# Substitutions in a minibinder modelled against Variovorax SscB

A methionine on one helix of the target lay within reach of both helices of the binder, amid a largely nonpolar surface bordered by charged side chains and proline-rich loops. The target was SscB, a type III secretion system chaperone from Variovorax, and the starting design was a 73-residue minibinder.

Target sequence: MIDLIADPELSATVRSSLQRLHSISRRSPPETDSPPSPADASTLFARAEQLCTGEDYRCALPLAMELFMALPHEPSAAFLLATCLQRLEQPALAARLFQMCTAMEGDKPTPGALFRAGECLVAMGEKDEALTAFEAAVEIARSDARHSEIQAMAQDKANALRSLEVPILGEIK

Starting design: MTEEEKEYFYKWMSRRFKYFLKKSPSGSKSKFKIINFTSDPEVITAEEFIEEQLSIMMELEDYFLGSSEEEEE

Here is the predicted structure of the unmutated complex.
Amino acid sequence: MIDLIADPELSATVRSSLQRLHSISRRSPPETDSPPSPADASTLFARAEQLCTGEDYRCALPLAMELFMALPHEPSAAFLLATCLQRLEQPALAARLFQMCTAMEGDKPTPGALFRAGECLVAMGEKDEALTAFEAAVEIARSDARHSEIQAMAQDKANALRSLEVPILGEIK
Amino acid sequence: MTEEEKEYFYKWMSRRFKYFLKKSPSGSKSKFKIINFTSDPEVITAEEFIEEQLSIMMELEDYFLGSSEEEEE
Repeated sequence: MIDLIADPELSATVRSSLQRLHSISRRSPPETDSPPSPADASTLFARAEQLCTGEDYRCALPLAMELFMALPHEPSAAFLLATCLQRLEQPALAARLFQMCTAMEGDKPTPGALFRAGECLVAMGEKDEALTAFEAAVEIARSDARHSEIQAMAQDKANALRSLEVPILGEIK
Repeated sequence: MTEEEKEYFYKWMSRRFKYFLKKSPSGSKSKFKIINFTSDPEVITAEEFIEEQLSIMMELEDYFLGSSEEEEE
């Protein structure tokens, strides 16, 4: 699967967002405790989540980029940005951010980011890598019953990929 | 074209990400465990983690503002 080229509207959205961030960087010191935007982080999260619920990822992306710049160590900010990129057909960047999101969670990782990374890797045609990501999500979910639903989903994805590998490995060729 | 602006922004982000890492409660660990999809998990330093964050942001800028094709593994 070839990665889709960003359409002109998506490119304009990202350009406008980056230009805004560049402008903020020229007017604000980097070492400030509050977000360098007019809205506080909780307001930005709420708006971005509302837009994502309505599947308006194009409008959510600028807010997610601002949140990531404002709170670069917060796993929920990385997850939100990665989700927007995934839904806007940018799976390579999304997978890297989901991977980092899990790392930010430290000693108590949750399985969601690695599950999403697996979906991104499937979209890229990277079946072996996707299998690794889904299996890692299963392992993380296994330790906490609160994740039983996503554990089952990740196991189903891994099983489906294993089935494809067996028939493909020389039985048809 | 705006190479000086990109350099300024990158340095600004680097200072910000380092500042917030030092203040972060999640920074109780100086190391980050990365679950790789093509190799065994690895442990990287906080500085290496920040460099990856910045790399992602710079790729976003290059991909959407530049003319270069995206080619990566």

All structures and binding changes described here came from computation, not from laboratory measurement. Each mutant was built on the best design so far, termed the incumbent, and compared with it.

## 1. Leucine in place of Trp12

Leucine in place of Trp12 seemed to hurt predicted binding. From the binder's first helix, the tryptophan had lain against the target's Ser25, Pro29, Pro30 and Met69 and hydrogen-bonded to the backbone of Ser25 and Ser28. Leucine, smaller and without a side-chain donor, made no lasting contact, which probably explained the loss. The starting design remained the incumbent.

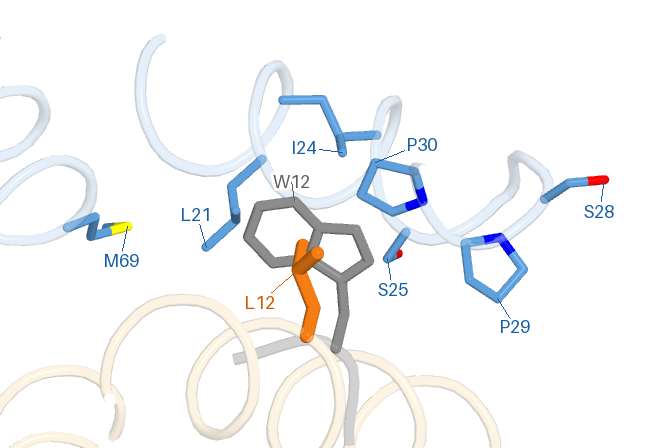
Leucine in place of Trp12 near target Ser25, Pro30 and Met69, with the old side chain gray, the new one orange and target residues blue. Each close-up shows one of several predicted models, with close polar atoms joined by dashes; a bond that most other predictions lack is treated as absent in the text.

## 2. Leucine in place of Phe17

For this binder, leucine in place of Phe17 was predicted to hinder binding. The phenylalanine, also in the first helix, had spanned the target's Phe68, Met69 and Pro72, whereas leucine reached only Pro72. Covering this nonpolar patch apparently took more than an aliphatic side chain of that size, and Phe17 was retained.

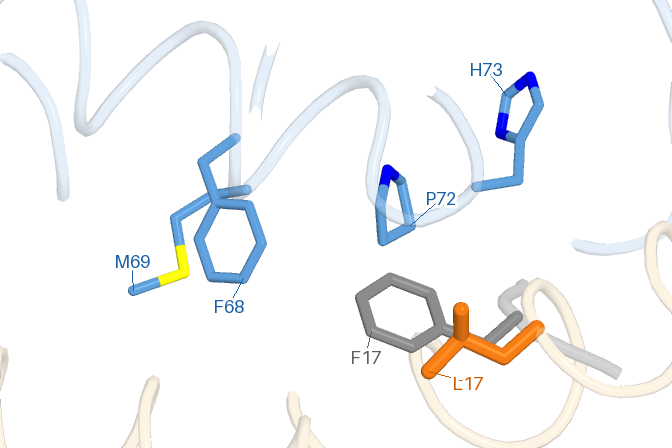
Leucine in place of Phe17, with target Phe68, Met69, Pro72 and His73.

## 3. Isoleucine in place of Trp12 and valine in place of Lys33

The modelled effect of isoleucine in place of Trp12, with valine in place of Lys33, was a large fall in affinity. Isoleucine lost the tryptophan's contacts and only grazed the target's Asp33. Position 33, on the binder's strand, brushed target Ala103 both before and after. Mutant 1 suggested that removing the indole contributed, but the valine's share was unknown. Neither was kept.

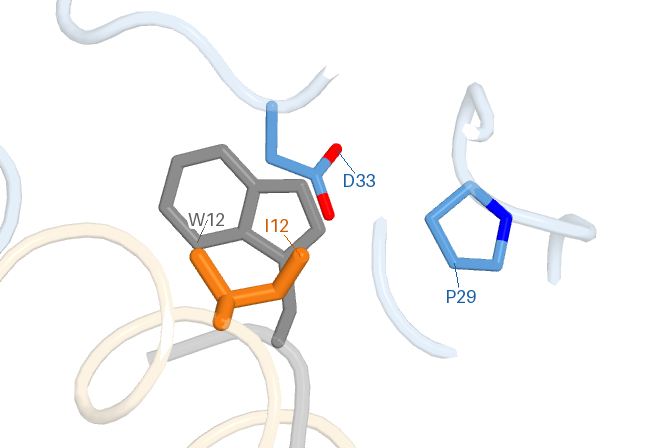
Isoleucine in place of Trp12, with target Pro29 and Asp33 and the old binder superimposed on the new pose.

## 4. Methionine in place of Lys23 and valine in place of Glu73

Methionine in place of Lys23 and valine in place of Glu73 yielded a binder expected to grip the target about as firmly as the incumbent. The first-helix salt bridge from Lys23 to target Asp33 disappeared, but the binder's Arg16 paired with that aspartate instead, perhaps compensating. The binder's terminal residue had no persistent target contact in either form. The incumbent was unchanged.

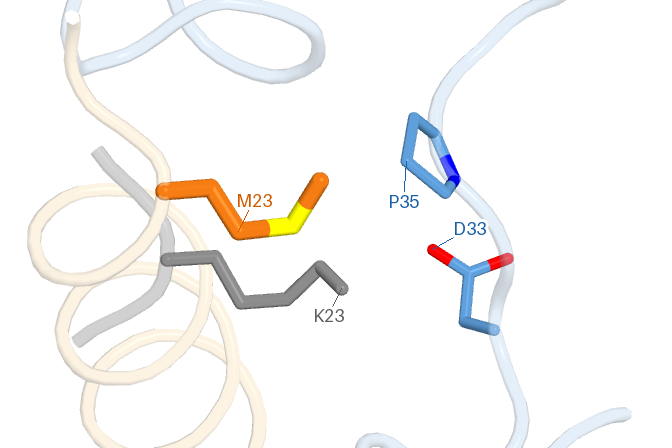
Methionine in place of Lys23, with target Asp33 and Pro35.

## 5. Tryptophan in place of Arg15 and glutamate in place of Gln53

Put simply, tryptophan in place of Arg15 and glutamate in place of Gln53 made the modelled binder stick far less tightly. In the first helix, position 15 exchanged a salt bridge with target Glu31 and contact with Pro30 for contacts with Pro35 and Ala70. In the second, glutamate still met target Phe68 and Met100 but, lacking an amide donor, lost the hydrogen bond to the Pro72 backbone. The pose also shifted. Either substitution could have been responsible, and both were dropped.

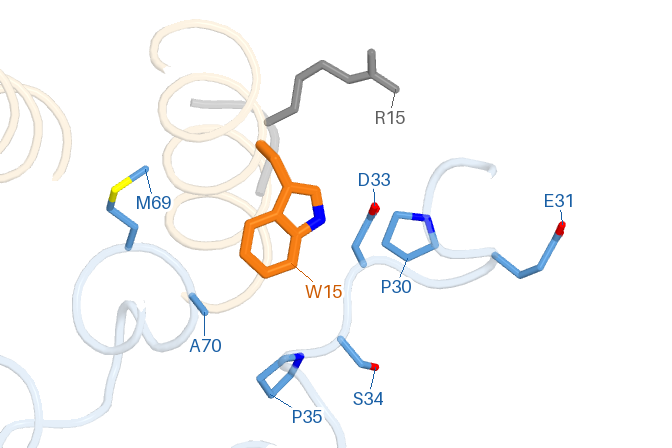
Tryptophan in place of Arg15, with target Pro30, Glu31, Pro35 and Ala70.

## 6. Alanine in place of Ile35

Alanine in place of Ile35 appeared to weaken predicted binding. This binder loop residue kept its backbone hydrogen bond to target Gln99 but no longer reached Leu114. A methyl group probably covered too little of the neighbouring nonpolar surface, and the substitution was discarded.

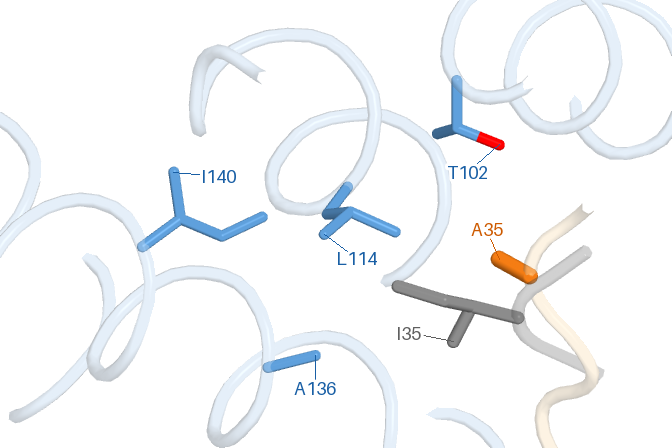
Alanine in place of Ile35, with target Thr102, Leu114, Ala136 and Ile140.

## 7. Leucine in place of Phe9 and tyrosine in place of Glu61

Leucine in place of Phe9, together with tyrosine in place of Glu61, was predicted to help binding. In the second helix, Glu61 had touched target Leu18 and hydrogen-bonded to His22; tyrosine lay against Val14, Leu18, Met65 and Met69, a nonpolar group plausibly better suited to a ring than to a carboxylate. In the first helix, position 9 gave up target Leu21, His22, Ser25 and Met69 for Leu18. The binder's Trp12 gained target Leu21 while losing its hydrogen bonds to the target backbone. Neither substitution was tested alone, and both were carried into the new incumbent.

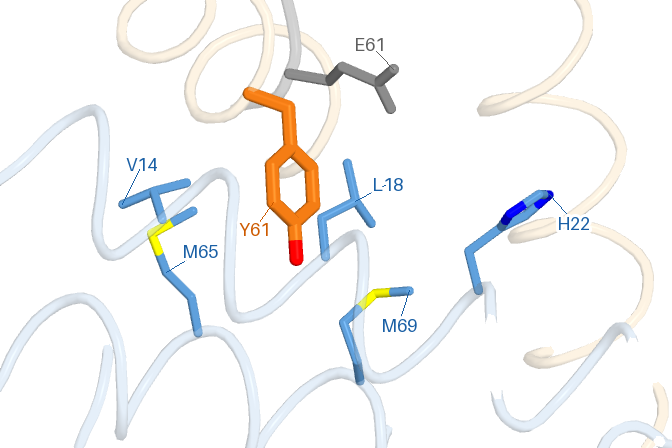
Tyrosine in place of Glu61, with target Val14, Leu18, His22, Met65 and Met69.

## 8. Lysine in place of Glu59

The computed effect of lysine in place of Glu59 was lower affinity. The second-helix glutamate had formed a salt bridge with target Arg96, whereas lysine met only Leu93. The binder's Ser55 also lost its hydrogen bond to Arg96. A positive charge was probably unwelcome beside the arginine, and Glu59 stayed.

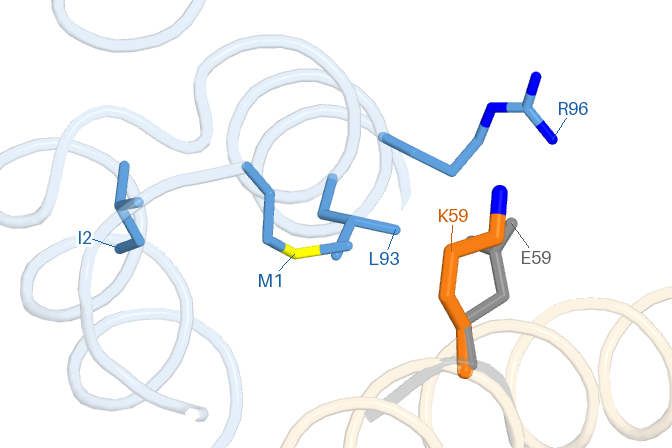
Lysine in place of Glu59, with target Leu93 and Arg96.

## 9. Serine in place of Ile50

Serine in place of Ile50 gave a binder predicted to hold the target far less firmly than the incumbent. The isoleucine, in the second helix, had only skimmed target His73, yet the mutant could not be placed reliably on the target. The contacts did not explain this; Ile50 may have supported the binder's own fold. It was retained.

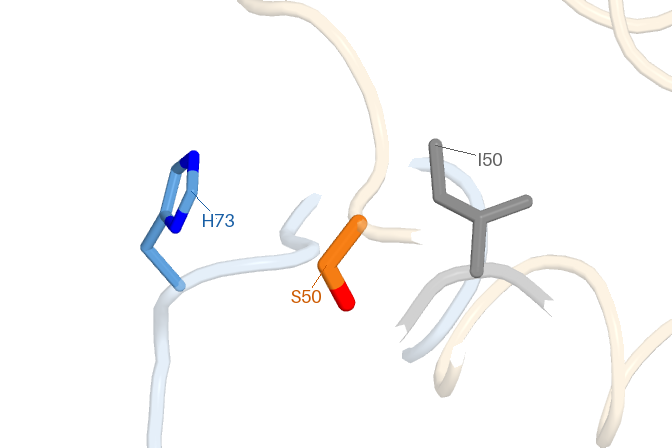
Serine in place of Ile50, with target His73.

## 10. Threonine in place of Ile35 and phenylalanine in place of Tyr63

With threonine in place of Ile35 and phenylalanine in place of Tyr63, the modelled binder stuck much as before. Threonine kept the backbone bond to target Gln99 and touched Leu114, which Ile35 no longer did steadily in this incumbent. In the second helix, phenylalanine preserved contact with target Ile2 and Leu4 but lost the hydrogen bond to the Leu4 backbone. Both may have been tolerated, or their effects may have cancelled. Neither was adopted.

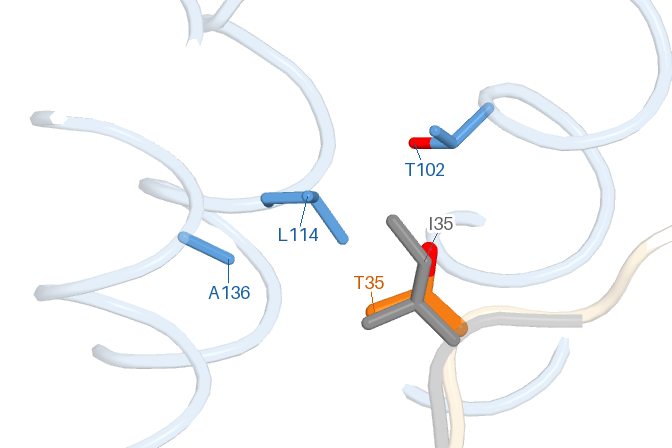
Threonine in place of Ile35, with target Thr102, Leu114 and Ala136.

## 11. Serine in place of Thr38 and glutamine in place of Leu65

Serine in place of Thr38 and glutamine in place of Leu65 seemed to do little to predicted binding. Loop position 38 stayed against target Glu129, while position 65, in the second helix, moved from target Arg15 to Leu18. Both probably lay at the margins of the interface, where polar side chains are easily accommodated. The incumbent stood.

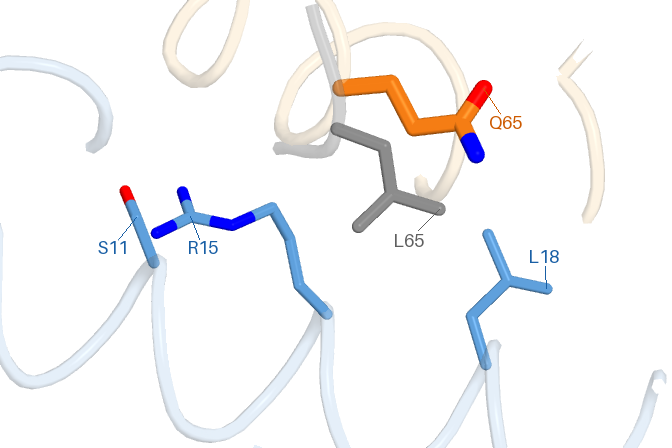
Glutamine in place of Leu65, with target Ser11, Arg15 and Leu18.

## 12. Tyrosine in place of Ile35

For this binder, tyrosine in place of Ile35 was expected to aid binding. The backbone bond to target Gln99 persisted, and the ring added contacts with Thr102, Leu114 and Ile140. The binder's Phe49 also gained target Ala103. Taken with the alanine and threonine mutants, this suggested that broad coverage of the patch mattered more than touching Leu114 alone. This mutant became the incumbent.

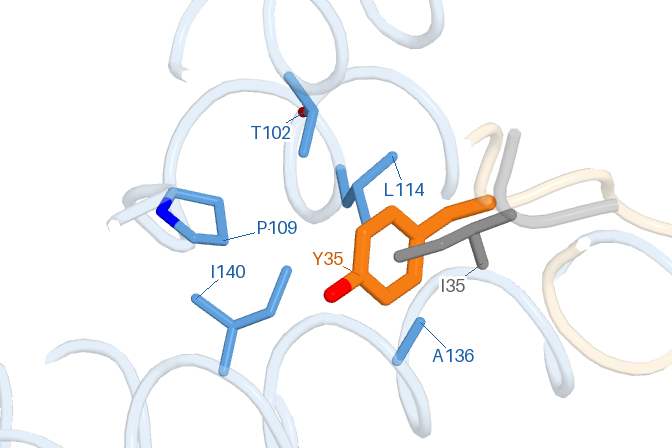
Tyrosine in place of Ile35, with target Thr102, Pro109, Leu114 and Ile140.

## 13. Aspartate in place of Glu59

Aspartate in place of Glu59 left computed affinity essentially unchanged. The shorter acid lost contact with target Leu93 but kept the salt bridge to Arg96. Set beside the lysine mutant, this implied that charge mattered more than length here. Glutamate was retained.

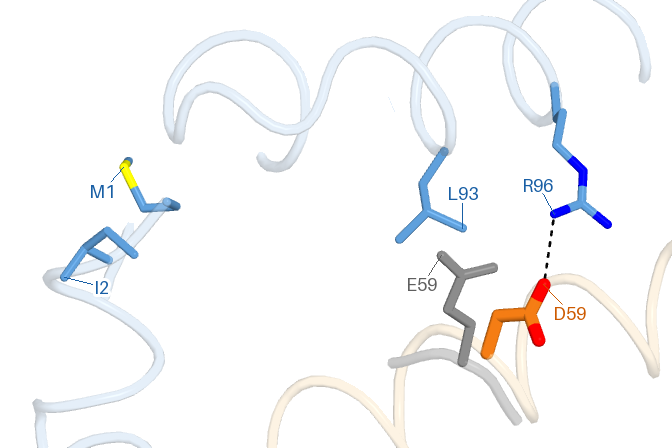
Aspartate in place of Glu59, with target Leu93 and Arg96.

## 14. Valine in place of Arg16

Valine in place of Arg16 produced a binder predicted to grip less firmly than the incumbent. From the first helix, the arginine had rested against target Met69 and hydrogen-bonded to its backbone; valine touched only Pro72. The binder's Phe17 also lost target Phe68 and Met69. A short, branched side chain probably could not replace the arginine's reach and donor groups, and it was not kept.

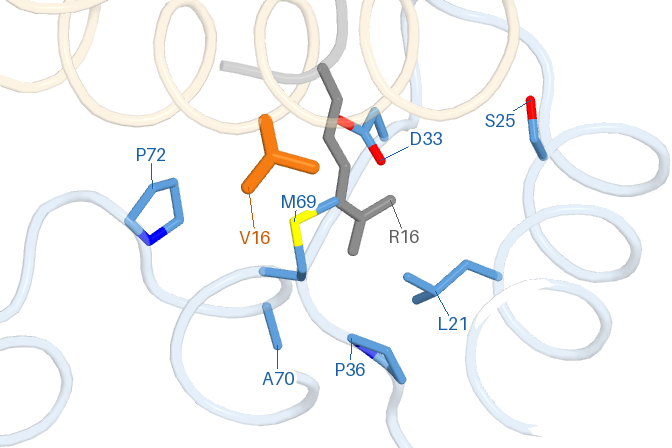
Valine in place of Arg16, with target Met69, Ala70 and Pro72.

## 15. Alanine in place of Phe20

In short, alanine in place of Phe20 left the modelled binder sticking about as tightly as before. This first-helix position lost target Pro35 but still touched Pro72, suggesting that the ring added little at the edge of the site. The incumbent was unchanged.

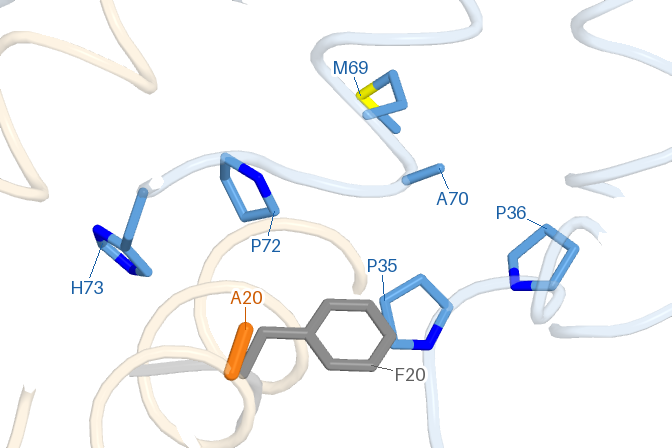
Alanine in place of Phe20, with target Pro35 and Pro72.

## The final design and what the target favored

The best design overall was mutant 12, carrying leucine in place of Phe9, tyrosine in place of Ile35 and tyrosine in place of Glu61. Its interface was modelled with confidence, and it was predicted to bind better than the starting design.

Final design: MTEEEKEYLYKWMSRRFKYFLKKSPSGSKSKFKIYNFTSDPEVITAEEFIEEQLSIMMELYDYFLGSSEEEEE

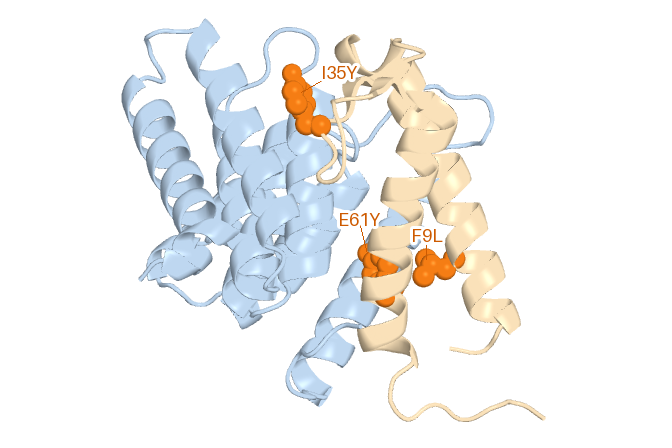
The final complex, with the target pale blue, the binder pale orange and side chains differing from the start as orange spheres.

The predictions favored large side chains around the target's Met69: the binder's Trp12, Phe17 and Arg16, and Tyr61 as introduced alongside Leu9. They also favored an acid at binder position 59, facing target Arg96, and tyrosine at 35, covering target Thr102, Leu114 and Ile140. The binder's Phe37, Phe49, Met57, Leu60 and Phe64 supplied further nonpolar contact, although none was varied.

The models argued against smaller aliphatic residues at binder positions 12, 16 and 17, alanine at 35, lysine at 59, serine at 50, and the pairing of tryptophan at 15 with glutamate at 53. They left more latitude at position 20 and, on the evidence of paired substitutions only, at 23, 38, 63, 65 and 73.